Mutating a nanobody against a bumblebee PDZ and LIM protein

The target is PDZ and LIM domain protein 4-like from Bombus, possibly a single domain of it: MDVDIKLSRSSNQAWGFRLSGGADFSFPMTVVRVSLGGLADQAGLKAGDIVTKVNGEAIQHLRHCEVRERLVNSGNEIMLSVVRNLKFKRAV

The starting nanobody, numbered sequentially along the chain, is: DVQLVESGGGLVQPGGSLRLSCAASESIIRRHYMAWYRQGPGEQRELVAVIAPDGNTGYADSVKGRFTISRDNAKNMVYLLMSNLRPEDTAVYYCNRLAYGPWGQGTQVTVSS

Predicted complex (target, then binder):
């Protein structure tokens, strides 16, 4: 089930989430931390969410750094489309 | 654009098995996360399984342990082996690159006694 999470901020605010994964990993771009009470938490983003789109565009083909660049270049408003309830095996 | 054709659906009894196939028109899928989705009657389309370019897999809780996604990059194929099927698995099943549209016609799986 895709969930759209819209984030808006004033300049200099942290979004309050951390990502891991990407096309250069064995698992897709995934939210691994959400700061309690932060903007992402308030907007409903959750740890374990798999990010499938940024601003309506698919990102599953992008390397980790490319997704982060997309987010940085989006300024103070972003929309993340996420999937919940799917678990990847993570090789360590 | 990549064309994807789903096949292998049909009518099965509860507890039965089916293997769905997804044929891709181009080898670009080798570098993509490939996914199976399903849409039941009156339901939203849901993601059931994903396979990474390197073969690592992820499953929705509702199908874990019963469904196996696999890929054959040499043939540009993706598969979904469904075992121990239940009536709630009845849906049109779609193959795509993860989070891409548009959707193909899908393949109907019907599980009924």
């Amino acid at each position: 089930m895709d969930v759209d999470i819209k984030l808006s901020r004033s300049s200099n605010q942290a979004w309050g989430f951390r990502l891991s994964g990407g096309a250069d990993f064995s698992f897709p771009m995934t939210v691994v931390r959400v700061s309690l009470g932060g903007l992402a938490d308030q907007a409903g983003l959750k740890a374990g969410d798999i990010v499938t789109k940024v601003n309506g565009e698919a990102i599953q083909h992008l390397r980790h750094c490319e997704v982060r660049e997309r987010l940085v270049n989006s300024g103070n408003e972003i929309m993340l489309s996420v999937v919940r309830n799917l678990k990847f095996k993570r090789a360590v | 654009d990549v064309q994807l054709v789903e096949s292998g659906g049909g009518l099965v009894q509860p507890g039965g098995s089916l293997r769905l196939s997804c044929a891709a028109s181009e080898s670009i899928i080798r570098r993509h996360y490939m996914a199976w989705y399903r849409q039941g009657p009156g339901e939203q389309r849901e993601l059931v399984a994903v396979i990474a370019p390197d073969g690592n897999t992820g499953y929705a809780d509702s199908v874990k342990g019963r469904f196996t996604i696999s890929r054959d990059n040499a043939k540009n194929m993706v598969y979904l082996l469904m075992s121990n099927l239940r009536p709630e698995d009845t849906a049109v099943y779609y193959c795509n690159r993860l989070a891409y549209g548009p959707w193909g016609q899908g393949t109907q799986v019907t599980v009924s006694s």

Every structure and outcome here is a model's prediction, untested by experiment.

Q: I need a binder at least as good as the starting baseline. Does N56D clear that bar?

A: No, it is predicted to fall far short, with no reliable binding pose. The binder's N56, in CDR2, hydrogen-bonds to the backbone of target S26 and K89. Aspartate adds a charge and cannot donate hydrogen bonds, which may be the problem.

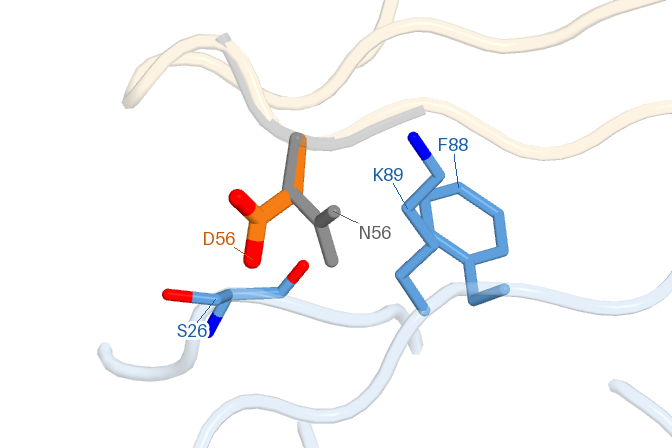
N56D overlaid on the baseline pose near target S26, F88 and K89, with the old side chain gray, the new one orange and the target blue. Only one of the repeated predictions is pictured each time, with dashes for its possible hydrogen bonds; the discussion ignores those that don't recur across predictions.

Q: Do Y33I, A52L, N56D and A99G together undermine what the baseline does well?

A: Yes, badly, in the prediction, and the pose becomes uncertain. In CDR1, the binder's Y33 normally hydrogen-bonds to the backbone of target G22, F25 and F27 and rests against P28. Isoleucine loses its ring and hydroxyl, but N56D is damaging alone, so the other mutations can't be judged.

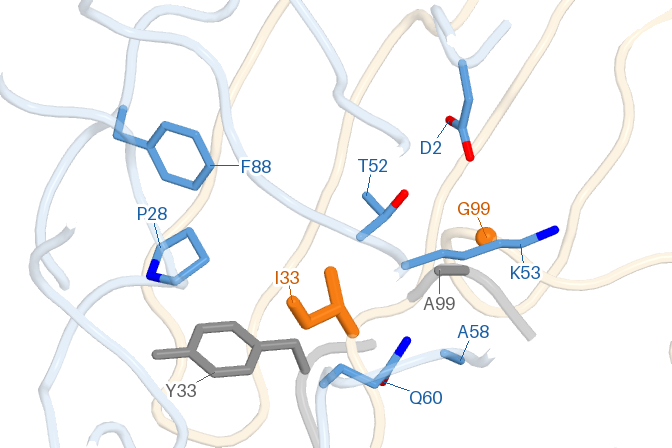
Y33I and A99G with target residues including P28, T52, K53 and Q60.

Q: Is G58D in CDR2 a gain-of-affinity mutation?

A: No, predicted affinity drops sharply, and the model can't place the binder with confidence. Its G58 grazes target L86, K87 and F88, a largely hydrophobic spot that probably suits a carboxylate poorly.

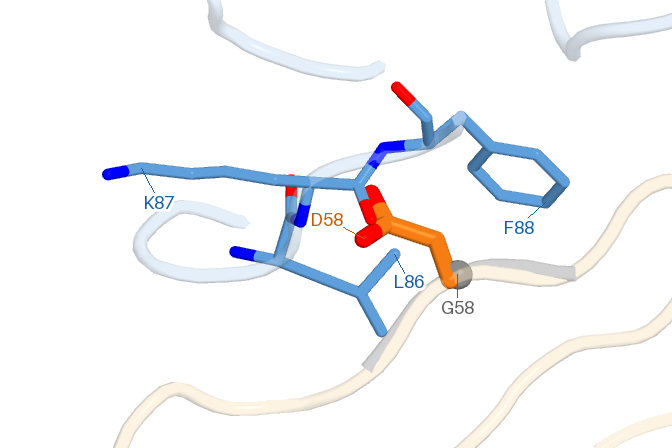
G58D overlaid on the baseline pose beside target L86, K87 and F88.

Q: Is T57V in CDR2 an upgrade for binding?

A: No, it's predicted to be a sideways move, and the baseline stays. Threonine and the similarly shaped valine both pair backbone to backbone with target K89, so the hydroxyl seems dispensable.

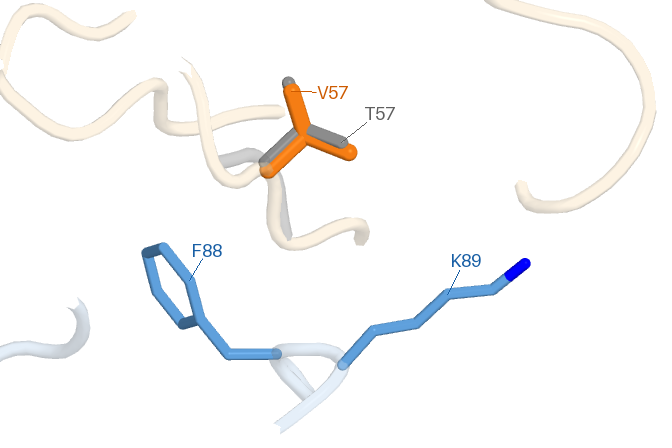
T57V beside target F88 and K89.

Q: Is the Y100M variant a stronger binder than the baseline?

A: Yes, it is predicted to be stronger and becomes the baseline. In CDR3, tyrosine lies against target A58 and Q60 and hydrogen-bonds to H61. Methionine gives up that bond but nestles against all of them, perhaps because it is more flexible. The binder's R97 also gains a backbone hydrogen bond to target Q60, while its A99 eases away from target T52.

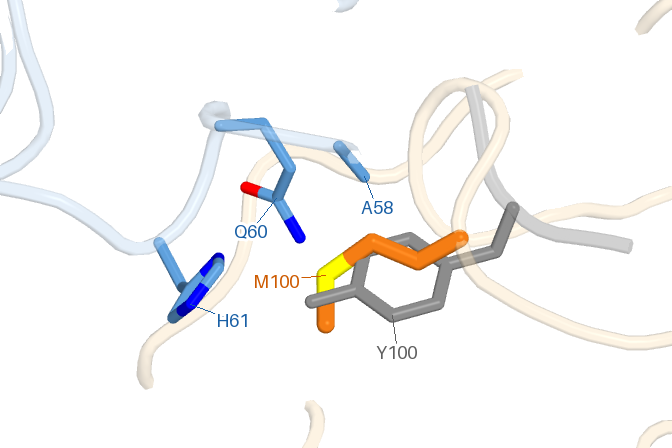
Y100M with target A58, Q60 and H61.

Q: Does Y33Q at least match this new baseline?

A: No, it falls well short in the model, which finds no convincing pose. Glutamine can form hydrogen bonds, but it lacks the ring that the binder's Y33 sets against target F27, P28 and Q60.

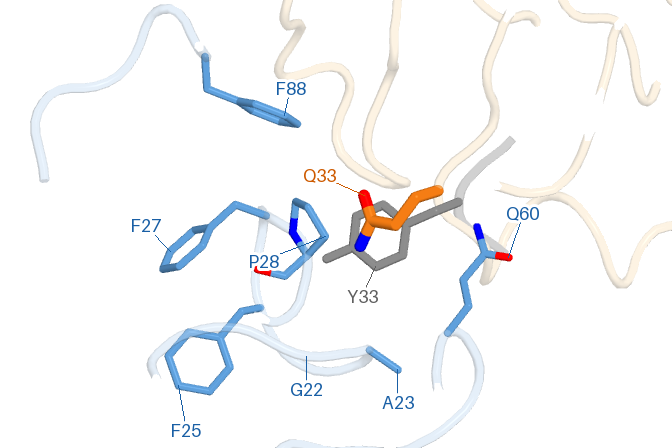
Y33Q among target residues including G22, F27, P28 and Q60.

Q: Does R97A in CDR3 undermine the baseline?

A: Yes, severely, by prediction, leaving no trustworthy pose. The binder's R97 bonds to target Q60 through its backbone, which alanine retains, so the contacts don't explain this. Arginine may help shape the loop.

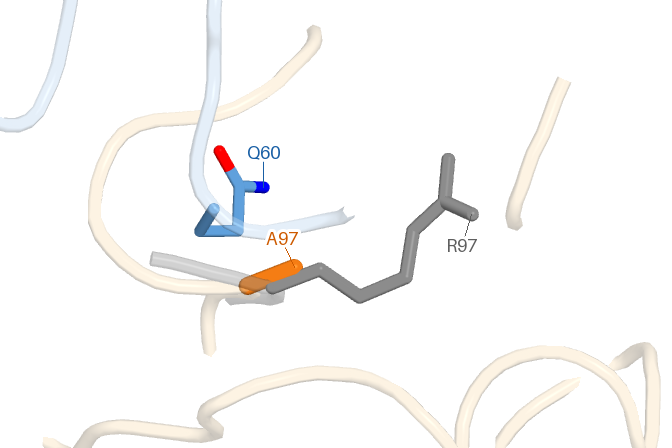
R97A beside target Q60.

Q: Do Y33W, A52G, T57I and L98M together bring a gain in affinity?

A: No, computed affinity is much lower and the pose is unreliable. Tryptophan may crowd the binder's position 33, glycine removes a methyl that touches target S26, and methionine replaces a leucine lying against target P28, T52 and Q60. No single mutation can be blamed.

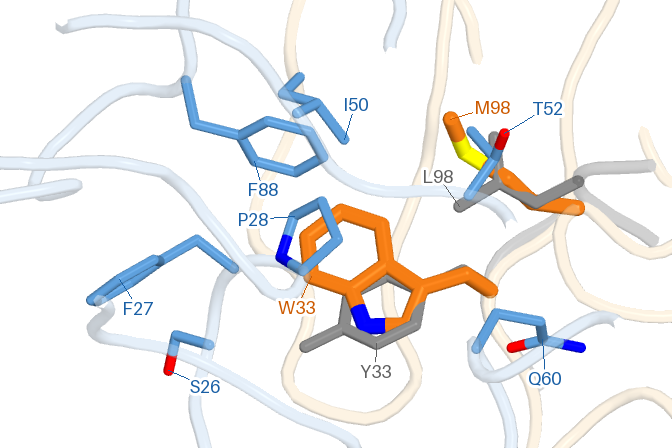
Y33W and L98M overlaid on the baseline pose near target F27, P28, T52 and Q60.

Q: Is Y33N an upgrade over the baseline?

A: No, it's a large predicted downgrade. Asparagine keeps only the contact with target P28 and loses all of tyrosine's hydrogen bonds, probably being too small to fill the site. The binder's N56 also trades its bond to the backbone of target S26 for one to R90.

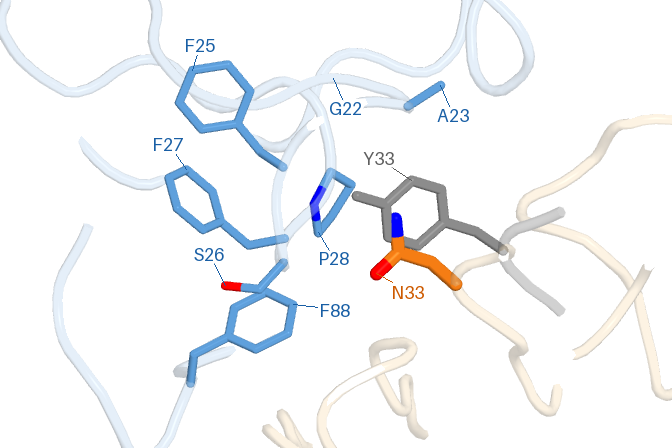
Y33N among target residues including F25, S26, F27 and P28.

Q: Does combining Y33F, T57E, G58A and A99G make a stronger binder?

A: Yes, the prediction is stronger, and all four enter the baseline. The binder's F33 loses the hydroxyl's hydrogen bonds but keeps a ring against target F27, P28 and Q60, and also meets S26. Its E57 retains the backbone pairing with target K89 and adds a salt bridge to it. The new alanine at 58 leans on target L86 and F88, while the binder's G99 makes little contact.

Elsewhere, the binder's D54 forms a salt bridge with target R90, and its N56 bonds to that residue's backbone. A few contacts go, including the backbone pairing of binder Y59 with target K87. The gain belongs to the set as a whole.

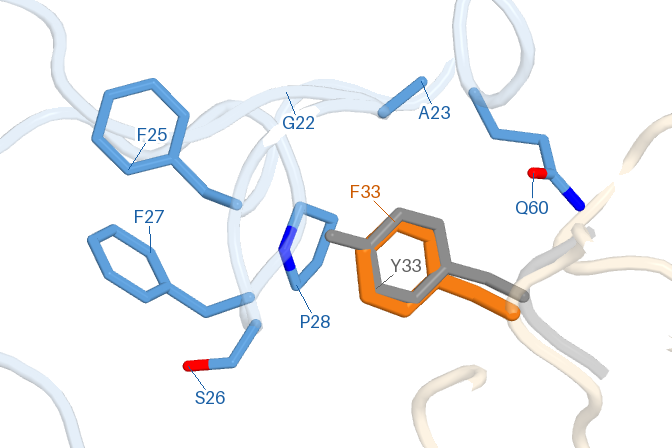
Y33F among target residues including S26, F27, P28 and Q60.

Q: Does E57G clear the bar this baseline sets?

A: No, it is predicted to miss by a wide margin. Both the salt bridge and the backbone pairing with target K89 vanish, as do the bonds from binder D54 and N56 to target R90. Threonine and valine hold that pairing without a charge, so glycine's flexibility may be loosening this stretch of CDR2.

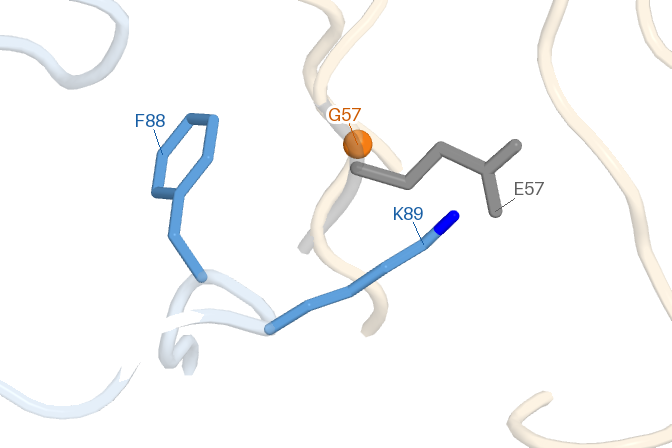
E57G beside target F88 and K89.

Q: Do N56F, E57I, R97L and G99S together undermine the baseline?

A: Yes, heavily, in the model, and no dependable pose emerges. Phenylalanine can't reproduce the side-chain hydrogen bonds of binder N56, isoleucine can't form a salt bridge with target K89, and the binder loses R97 again. Any of these could contribute.

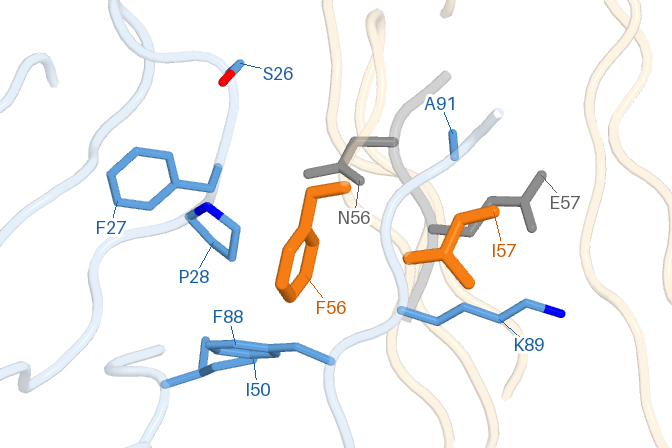
N56F and E57I with target residues including S26, F88 and K89.

Q: Is F33I a gain-of-affinity mutation?

A: No, it greatly reduces predicted affinity and leaves the pose in doubt. Isoleucine is hydrophobic too, so the surface formed by target S26, F27, P28 and Q60 seems to want a flat ring specifically.

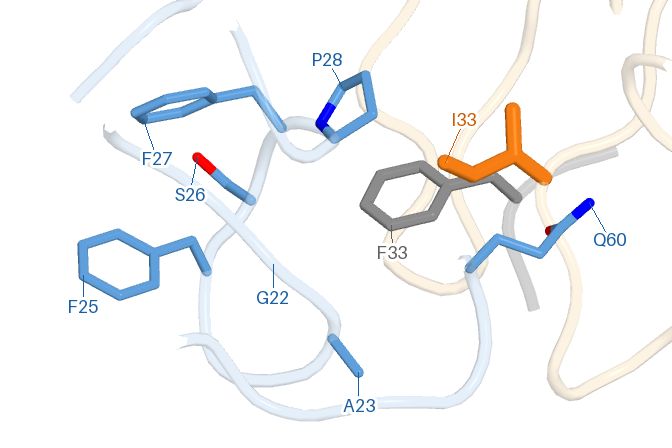
F33I among target residues including S26, F27, P28 and Q60.

Q: Is H32Q in CDR1 an upgrade for binding?

A: Yes, it's a predicted upgrade and joins the baseline. Histidine rests against target Q60, whereas glutamine only brushes Q60 and H61. The contacts offer no clear reason for the gain.

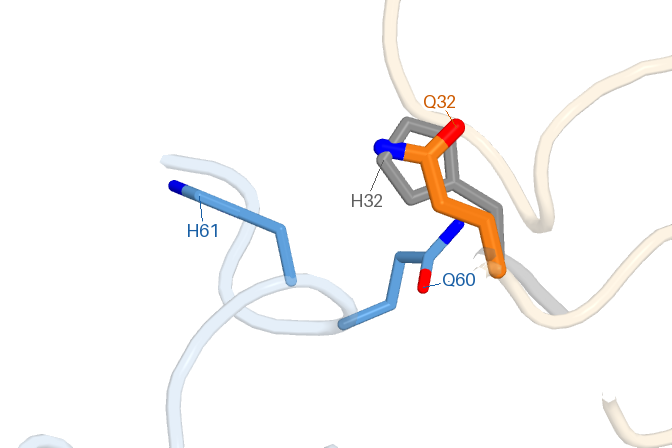
H32Q beside target Q60 and H61.

Q: Is the V50A variant a stronger binder?

A: No, it is predicted to be weaker. In CDR2, valine reaches target L86 and F88, but alanine reaches only F88. The binder also loses its bonds to target R90 and the one from F33 to target Q60. Valine's bulk probably helps seat it on this hydrophobic patch.

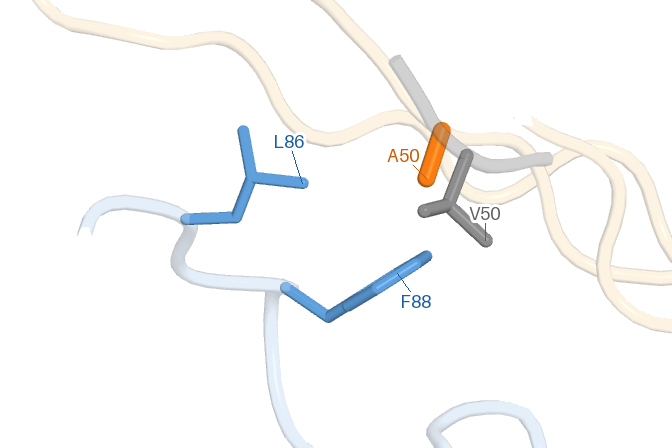
V50A with target L86 and F88.

Q: Do D54P, E57M, Y59Q and R97I together at least match the baseline?

A: No, they fall far below it in the prediction, with no credible pose. The binder gives up the acids that pair with target R90 and K89, along with R97 and the lightly touching Y59. Lost charge pairing is a plausible cause, though the effects can't be separated.

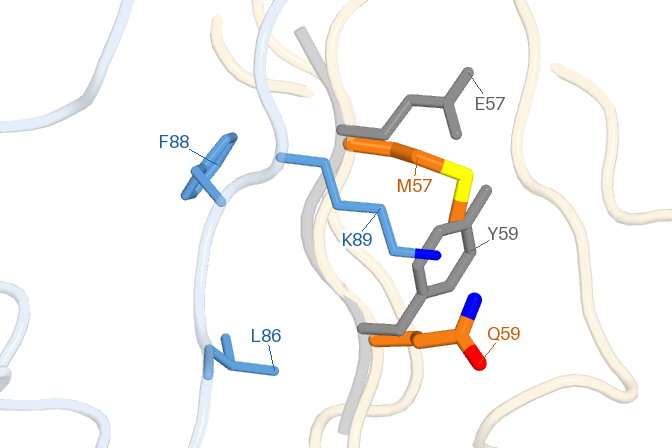
E57M and Y59Q near target L86, F88 and K89.

The best design carries H32Q, Y33F, T57E, G58A, A99G and Y100M. It is predicted to bind far better than the start, with a confidently modelled interface: DVQLVESGGGLVQPGGSLRLSCAASESIIRRQFMAWYRQGPGEQRELVAVIAPDGNEAYADSVKGRFTISRDNAKNMVYLLMSNLRPEDTAVYYCNRLGMGPWGQGTQVTVSS

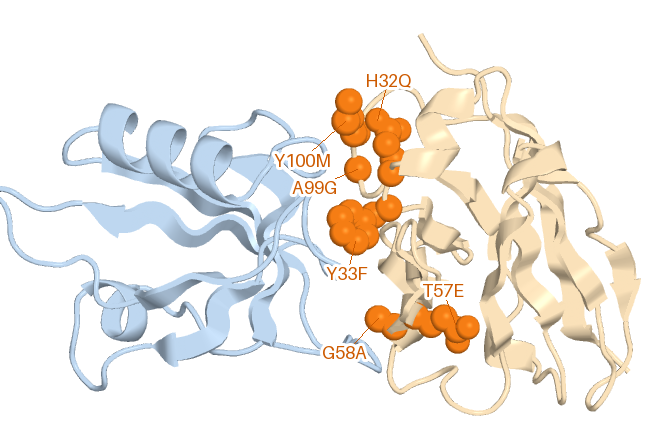
The final complex, with the target pale blue, the binder pale orange and the mutated side chains as orange spheres.

So what does this target want? At binder position 33, the predictions favor phenylalanine or tyrosine against target F27, P28 and Q60, rather than an amide or isoleucine. Along the target's loop from L86 to R90, they favor valine at binder position 50, a small uncharged residue at 58, asparagine at 56, and a residue at 57 that holds the backbone pairing with K89. The best design also offers acids at 54 and 57 to target R90 and K89, though their separate worth is unclear.

Around target Q60 and H61, the predictions favor methionine at binder position 100, glutamine at 32 and keeping R97, with L98 adding hydrophobic contact. They argue against aspartate at 56 or 58, glycine at 57, and trimming 50 or 97 to alanine.